Nanobody recognition of a DUF721 protein from Thermosipho

A glutamate sits amid the phenylalanines and aliphatic side chains of a largely helical surface on the target, a DUF721 domain-containing protein from Thermosipho. The binder facing it is a nanobody of 126 residues. All structures here are computed, and the outcomes are judged from those models rather than measured.

Target sequence: MKKLGEVFKEVAIKNKLFRKLYVNTISKEEFSNMIGKPFNEYCEVTNFLNGTLFIECDDNIYVTELNFFKEKIREELNKKIGFKAINKVVIKHRR

Starting nanobody: QVQLQESGGGLVQAGGSLRLSCAASGSSYTVLTMGWYRQAPGKEREFVAGIFVSGSTLYADSVKGRFTISRDNAKNTVYLQMNSLKPEDTAVYYCAVQVLNDGGDDDDDYDAKEYWGQGTQVTVSS

Structure prediction before any mutation:
């Protein structure tokens, strides 16, 4: 019998609406865990749309720092998701 | 302009240790994020480790638990302590730093520049 998480993953691969929900949920948690404090207190994953993951930060300095490792962030999140869902990461100031 | 001085590379036997250093110097810039990349012959340059101003760190899976990145903000210097070295770690190691210009403190103007070292050879023999 498959675990509930494996069922959601299988559905997310084939269904665009569930994919968005699955990717957003996993990315929110895994981004926070990966990047740690203080970033996880001032930055968060806010949306996933058409292969693009959006991360918003309260201060431009955090945006600037995270952009330096944007590709590594994308790669690690896709590993945790279990398939290449994220094609692009956009990091921006929340204003 | 920012200048980078890398040091600490060399030849070491498998299981050994090396400590890389990279000092950033310059009077007009604030050093932000720093990191290390490496490139083995015939391969693409790959991320090794990064460290933010906060001290938060990122590592490539292949080096987790063996390599430790650290920084000394007073000296604008980043270090990579490499323990339990393997022949697969043989590569040219490059320091990379992110620097802000004086006027990049607000708005949507991301006035940040990336600087790269010339690389230092690390060779791990069997």
């Amino acid at each position: 019998m498959k675990k509930l998480g494996e069922v959601f993953k299988e559905v997310a691969i084939k269904n665009k609406l569930f994919r968005k929900l699955y990717v957003n949920t996993i990315s929110k948690e895994e981004f926070s865990n990966m990047i740690g404090k203080p970033f996880n207190e001032y930055c968060e994953v806010t949306n996933f749309l058409n292969g693009t993951l959006f991360i918003e930060c309260d201060d431009n300095i955090y945006v600037t720092e995270l952009n330096f490792f944007k590709e590594k962030i994308r790669e690690e999140l896709n590993k945790k998701i279990g398939f290449k869902a994220i094609n692009k990461v956009v990091i921006k100031h929340r204003r | 302009q920012v200048q980078l001085q890398e040091s600490g590379g060399g030849l070491v036997q498998a299981g050994g240790s090396l400590r890389l250093s990279c000092a950033a110097s310059g009077s007009s810039y604030t050093v932000l994020t720093m990191g290390w990349y490496r490139q083995a012959p015939g391969k693409e340059r790959e991320f090794v480790a990064g460290i933010f101003v906060s001290g938060s760190t990122l590592y490539a899976d292949s080096v987790k638990g063996r390599f430790t990145i650290s920084r000394d903000n007073a000296k604008n210097t980043v270090y990579l302590q490499m323990n339990s070295l393997k022949p697969e770690d043989t590569a040219v190691y490059y320091c990379a730093v992110q620097v802000l210009n004086d006027g990049g403190d607000d708005d949507d103007d991301y006035d940040a520049k990336e600087y790269w070292g010339q690389g230092t050879q690390v060779t791990v023999s069997s």

Numbering runs sequentially along each chain, not by an antibody scheme. The glutamate is target E65, and the nanobody approaches it and nearby F68 and F69 with its three CDR loops and part of its framework. Each mutant is compared with the parent sequence, meaning the best design up to that point.

The first mutant combines A96Y and Y110M in CDR3. Binder A96 only grazes target F68, while Y110 rests against target N60 and V63. The pair is predicted to be strongly damaging, and no reliable complex emerges. Tyrosine may be too large for position 96, or methionine a poor substitute for a flat ring, but the two effects cannot be separated.

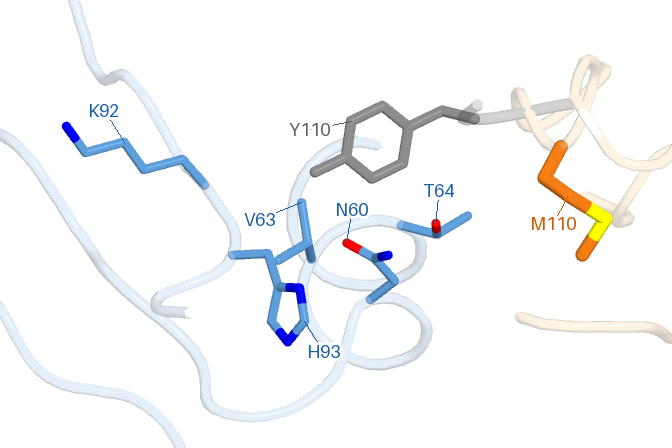
Y110M overlaid on the parent pose near target N60, V63 and T64, with the old side chain in gray, the new one in orange and target residues in blue. Dashes in these pictures mark polar contacts in a single prediction; some don't hold up in repeat predictions, and the text doesn't count them.

L32R changes a CDR1 leucine that lies against target I61 and E65. The edit is predicted to be tolerated, with no real gain, and is not kept. Arginine preserves both contacts and forms a salt bridge to E65, but binder T33 and V53 lose their hydrogen bonds to that glutamate. The new interaction seems merely to replace the old ones.

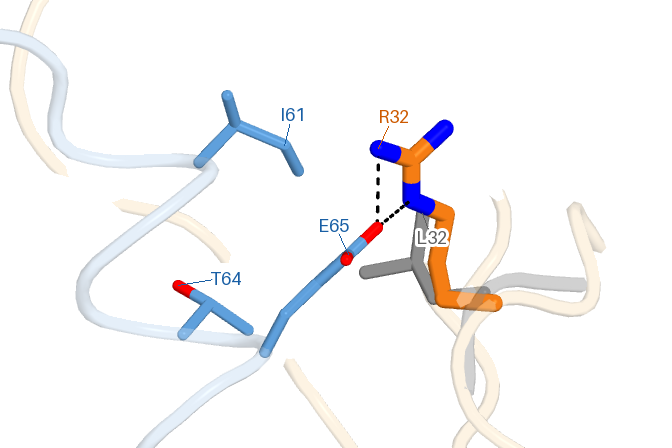
L32R with target I61, T64 and E65.

Binder G35, in CDR1, is barely in contact with target F69, and G35H gives it an imidazole ring. The prediction is heavily damaging, with no dependable pose. Glycine's lack of a side chain may be what leaves room for the target's phenylalanine.

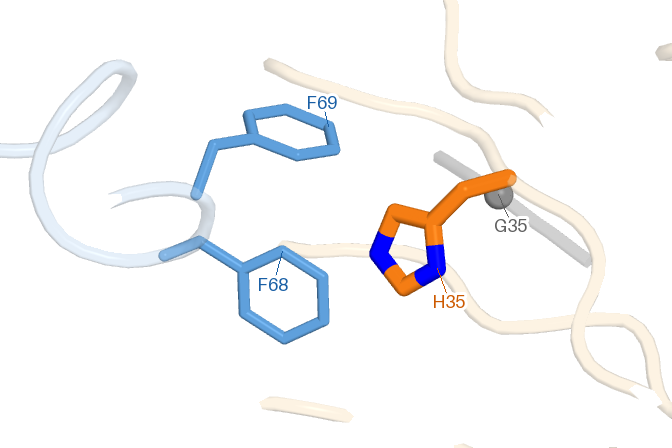
G35H with target F68 and F69.

F52R and Q98Y are made together. In CDR2, binder F52 nestles among target I35, F39, E65, L66 and F69. In CDR3, Q98 lies on target T64 and F68 and hydrogen bonds to the T64 backbone. This mutant is predicted to be severely damaging and cannot be placed with confidence. Burying a charge in a mostly nonpolar hollow is a plausible cause, though losing the glutamine amide could matter as well.

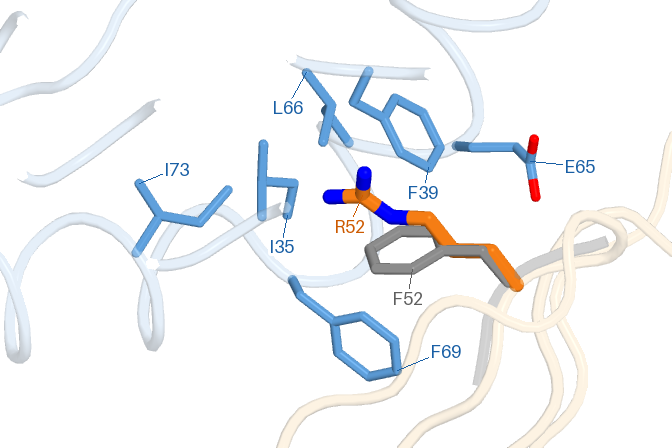
F52R overlaid on the parent pose among target I35, F39, E65, L66, F69 and I73.

Q98K alters that same glutamine alone, with its contacts to target T64 and F68. A strongly damaging effect is predicted, and the models settle on no trustworthy pose. Lysine can donate hydrogen bonds, but its charged tip probably suits this spot beside an aromatic ring less well than a neutral amide does.

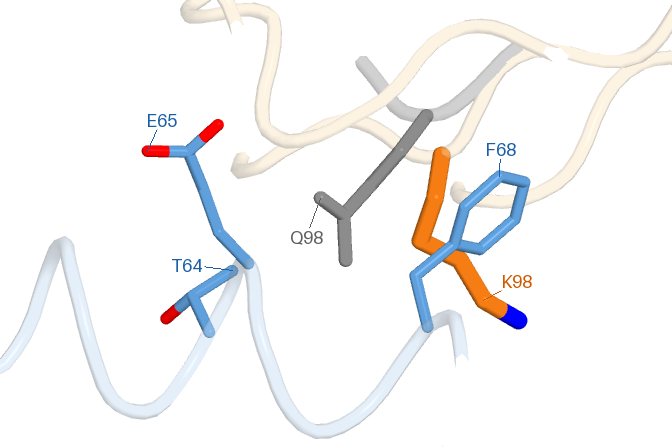
Q98K overlaid on the parent pose near target T64, E65 and F68.

V53R and S54P change adjacent CDR2 residues. Binder V53 touches target E65 and bonds to it through the backbone, and S54 sits against target P38. Together the edits are predicted to be advantageous, and both enter the parent sequence. R53 retains the backbone bond without forming a salt bridge, while P54 reaches target F39 as well as P38. Proline may stiffen the loop and offer a better nonpolar surface, although this mutant cannot apportion the credit.

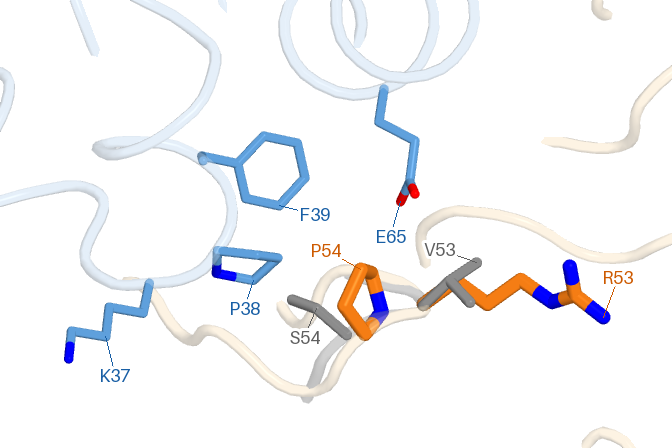
V53R and S54P with target K37, P38, F39 and E65.

A112V enlarges a CDR3 alanine that just brushes target T64. It is predicted to be very damaging, leaving no credible complex. So slight a contact explains little, but a branched side chain might crowd the interface or disturb the loop's shape.

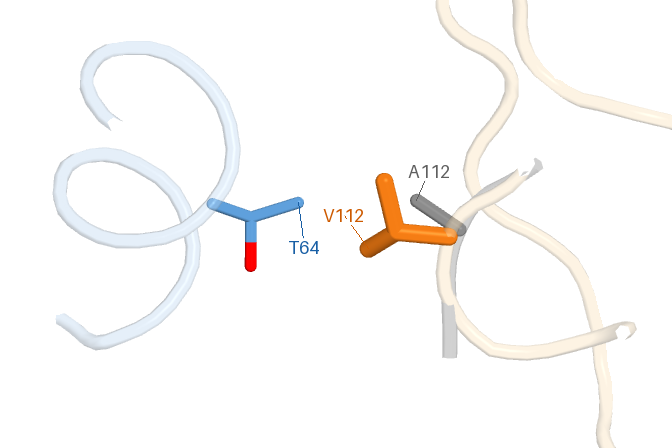
A112V overlaid on the parent pose beside target T64.

G35R returns to the binder glycine at the edge of target F69. The edit is predicted to be strongly damaging, again without a convincing pose. Histidine and arginine both add considerable bulk, so lack of space is the simplest shared explanation.

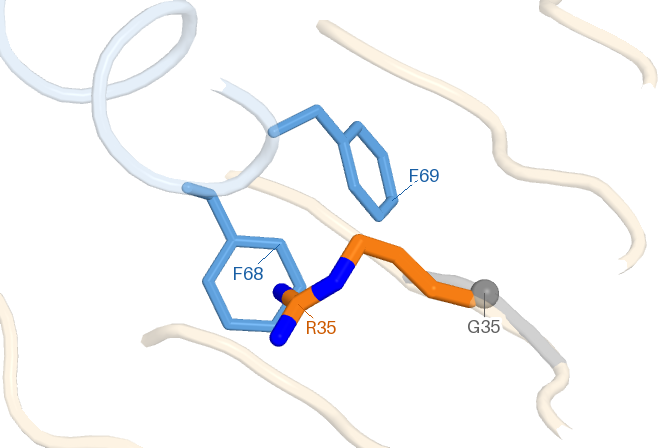
G35R overlaid on the parent pose near target F68 and F69.

P54V replaces the binder proline lying on target P38 and F39. The change is predicted to be damaging. Valine keeps both contacts and adds target Y42, and binder S56 gains hydrogen bonds to the backbone of target K37 and F39, while binder Y37 leaves target F69. The added contacts bring no benefit, perhaps because proline's hold on the loop backbone matters more.

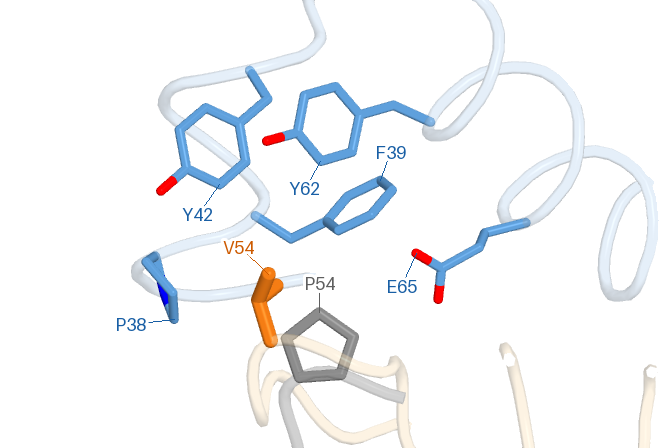
P54V with target P38, F39, Y42, Y62 and E65.

With A112T, the binder alanine skimming target T64 becomes a threonine. The predicted effect is damaging, though less so than with valine. T112 still hardly meets T64. Elsewhere, binder S56 gains a bond to the backbone of target G36, and binder P54 slips off target P38. Threonine and valine both branch at the beta carbon, a shape this position apparently accommodates poorly.

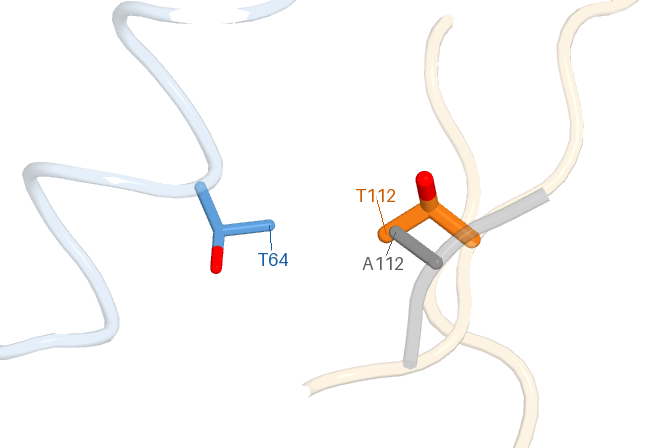
A112T beside target T64.

R53S shortens the binder residue whose backbone bonds to target E65. This edit is predicted to be damaging. Serine keeps that bond and adds another to E65, but binder S56 loses contact with target F39, and binder D108 loses a backbone bond to target N60. A local gain may be outweighed by small shifts across the interface.

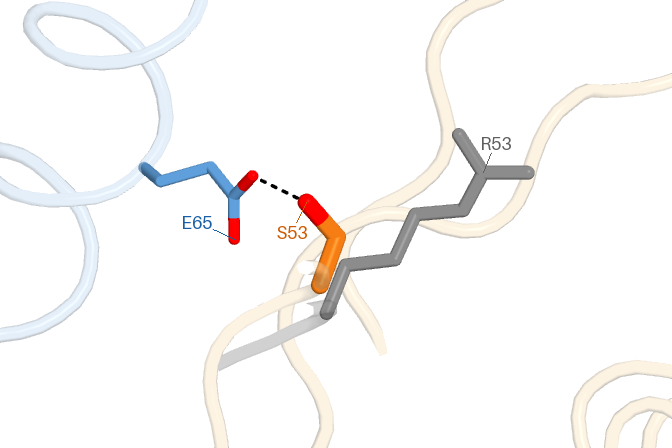
R53S beside target E65.

P54I is paired with T57S. Binder P54 covers target P38 and F39, whereas T57 only grazes target M34. The combination is predicted to be damaging. Isoleucine extends to target Y42 and Y62, and S57 lightly touches target M34 and I35. Binder S56 gains bonds to the backbone of target G36, K37 and F39, and binder Y37 parts from target F69. The resemblance to P54V points to the loss of proline, though T57S may contribute.

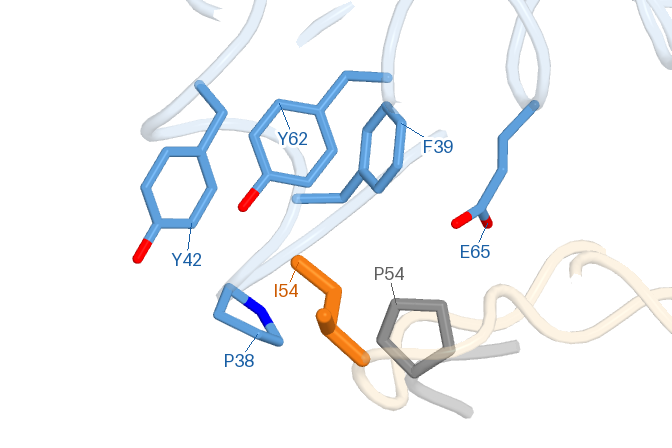
P54I with target P38, F39, Y42, Y62 and E65.

R53H puts a ring in place of the binder arginine, whose contact with target E65 is a backbone hydrogen bond. Histidine is predicted to be tolerated, about level with arginine, and the parent sequence keeps R53. The backbone bond persists. A full positive charge thus seems unnecessary, and the contacts do not clearly explain why both larger residues fare better than serine.

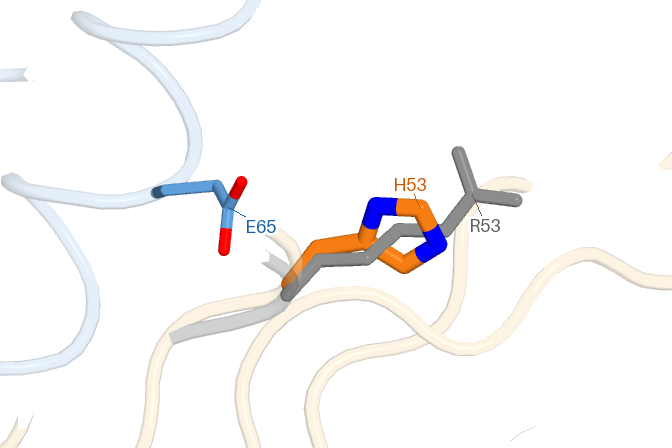
R53H beside target E65.

T33A trims a CDR1 threonine that hydrogen bonds to target E65 and leans on target F68 and F69. The edit is predicted to be advantageous and joins the parent sequence. Alanine still touches both rings and bonds to E65 through its backbone. A smaller side chain may let the main chain settle against the glutamate. Binder Y37 loses target F69 here too, so that loss alone is unlikely to explain the results at position 54.

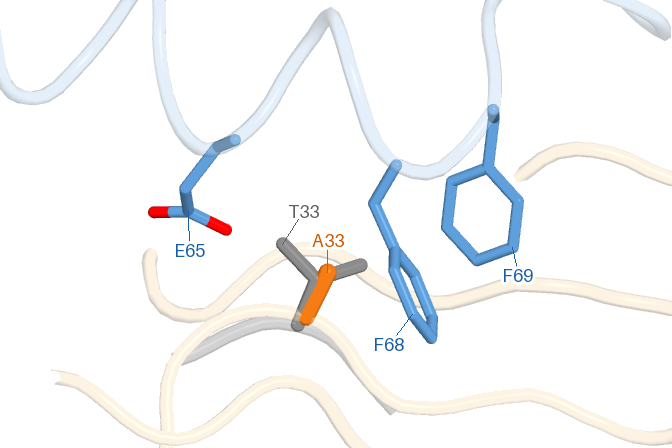
T33A with target E65, F68 and F69.

S56N lengthens a CDR2 serine that hydrogen bonds to the backbone of target I35. The prediction is advantageous, and the edit is carried forward. Asparagine bonds to the backbone of both I35 and K37 on the target and lies against F39, while binder A96 now packs against target F68. The longer amide seems well suited to the exposed main chain where a target helix gives way to a loop.

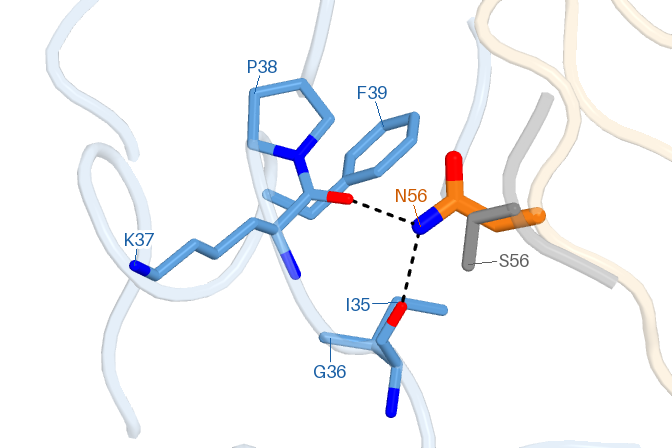
S56N with target I35, G36, K37, P38 and F39.

L58Y changes a CDR2 leucine seated against target M34, F69 and K72. It is predicted to be severely damaging. The nanobody adopts a different pose, in which Y58 meets target F8 and V11 instead. The larger, rigid ring and its hydroxyl probably do not fit the space that leucine fills.

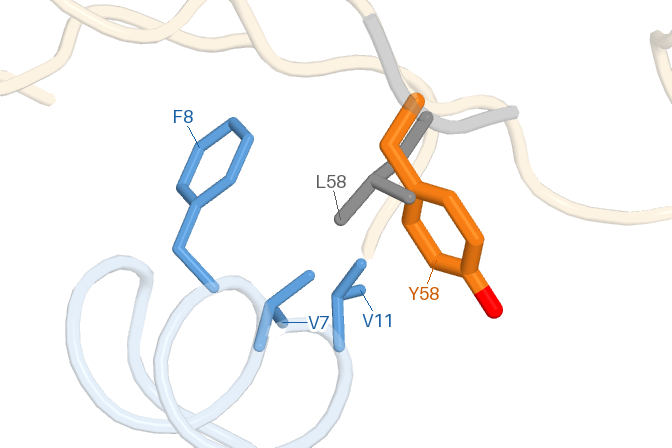
L58Y near target V7, F8 and V11, with the parent binder overlaid on the mutant's pose.

The best design overall carries T33A, V53R, S54P and S56N. Its modelled interface is confident, and it is predicted to be far better than the starting nanobody.

Final nanobody: QVQLQESGGGLVQAGGSLRLSCAASGSSYTVLAMGWYRQAPGKEREFVAGIFRPGNTLYADSVKGRFTISRDNAKNTVYLQMNSLKPEDTAVYYCAVQVLNDGGDDDDDYDAKEYWGQGTQVTVSS

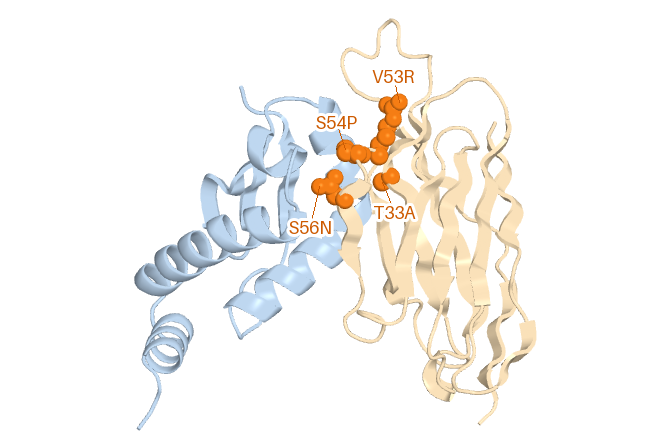
The final complex, with the target in pale blue, the binder in pale orange and side chains that differ from the start as orange spheres.

For this target, the predictions favor close nonpolar packing around F69, edged by hydrogen bonds to E65 and the target's main chain. Binder F52 fills the hollow lined by target I35, F39, L66 and F69, with binder F47 and L58 alongside. Target E65 is well served by backbone bonds from a small residue at binder position 33 and from arginine or histidine at 53. Proline at binder position 54 suits target P38 and F39, and neutral amides at 56 and 98 suit the target backbone near I35 and T64. At the margins, binder Y110 rests on target N60 and I61, and binder D61 pairs with target K79, although neither is tested alone.

The predictions disfavor bulk at binder position 35, beta branching at 112, lysine at 98, tyrosine at 58, serine at 53 and branched aliphatic replacements for P54. An added salt bridge or a wider patch of contact is not enough by itself, since the models appear to reward side chains that fit without unsettling their neighbors.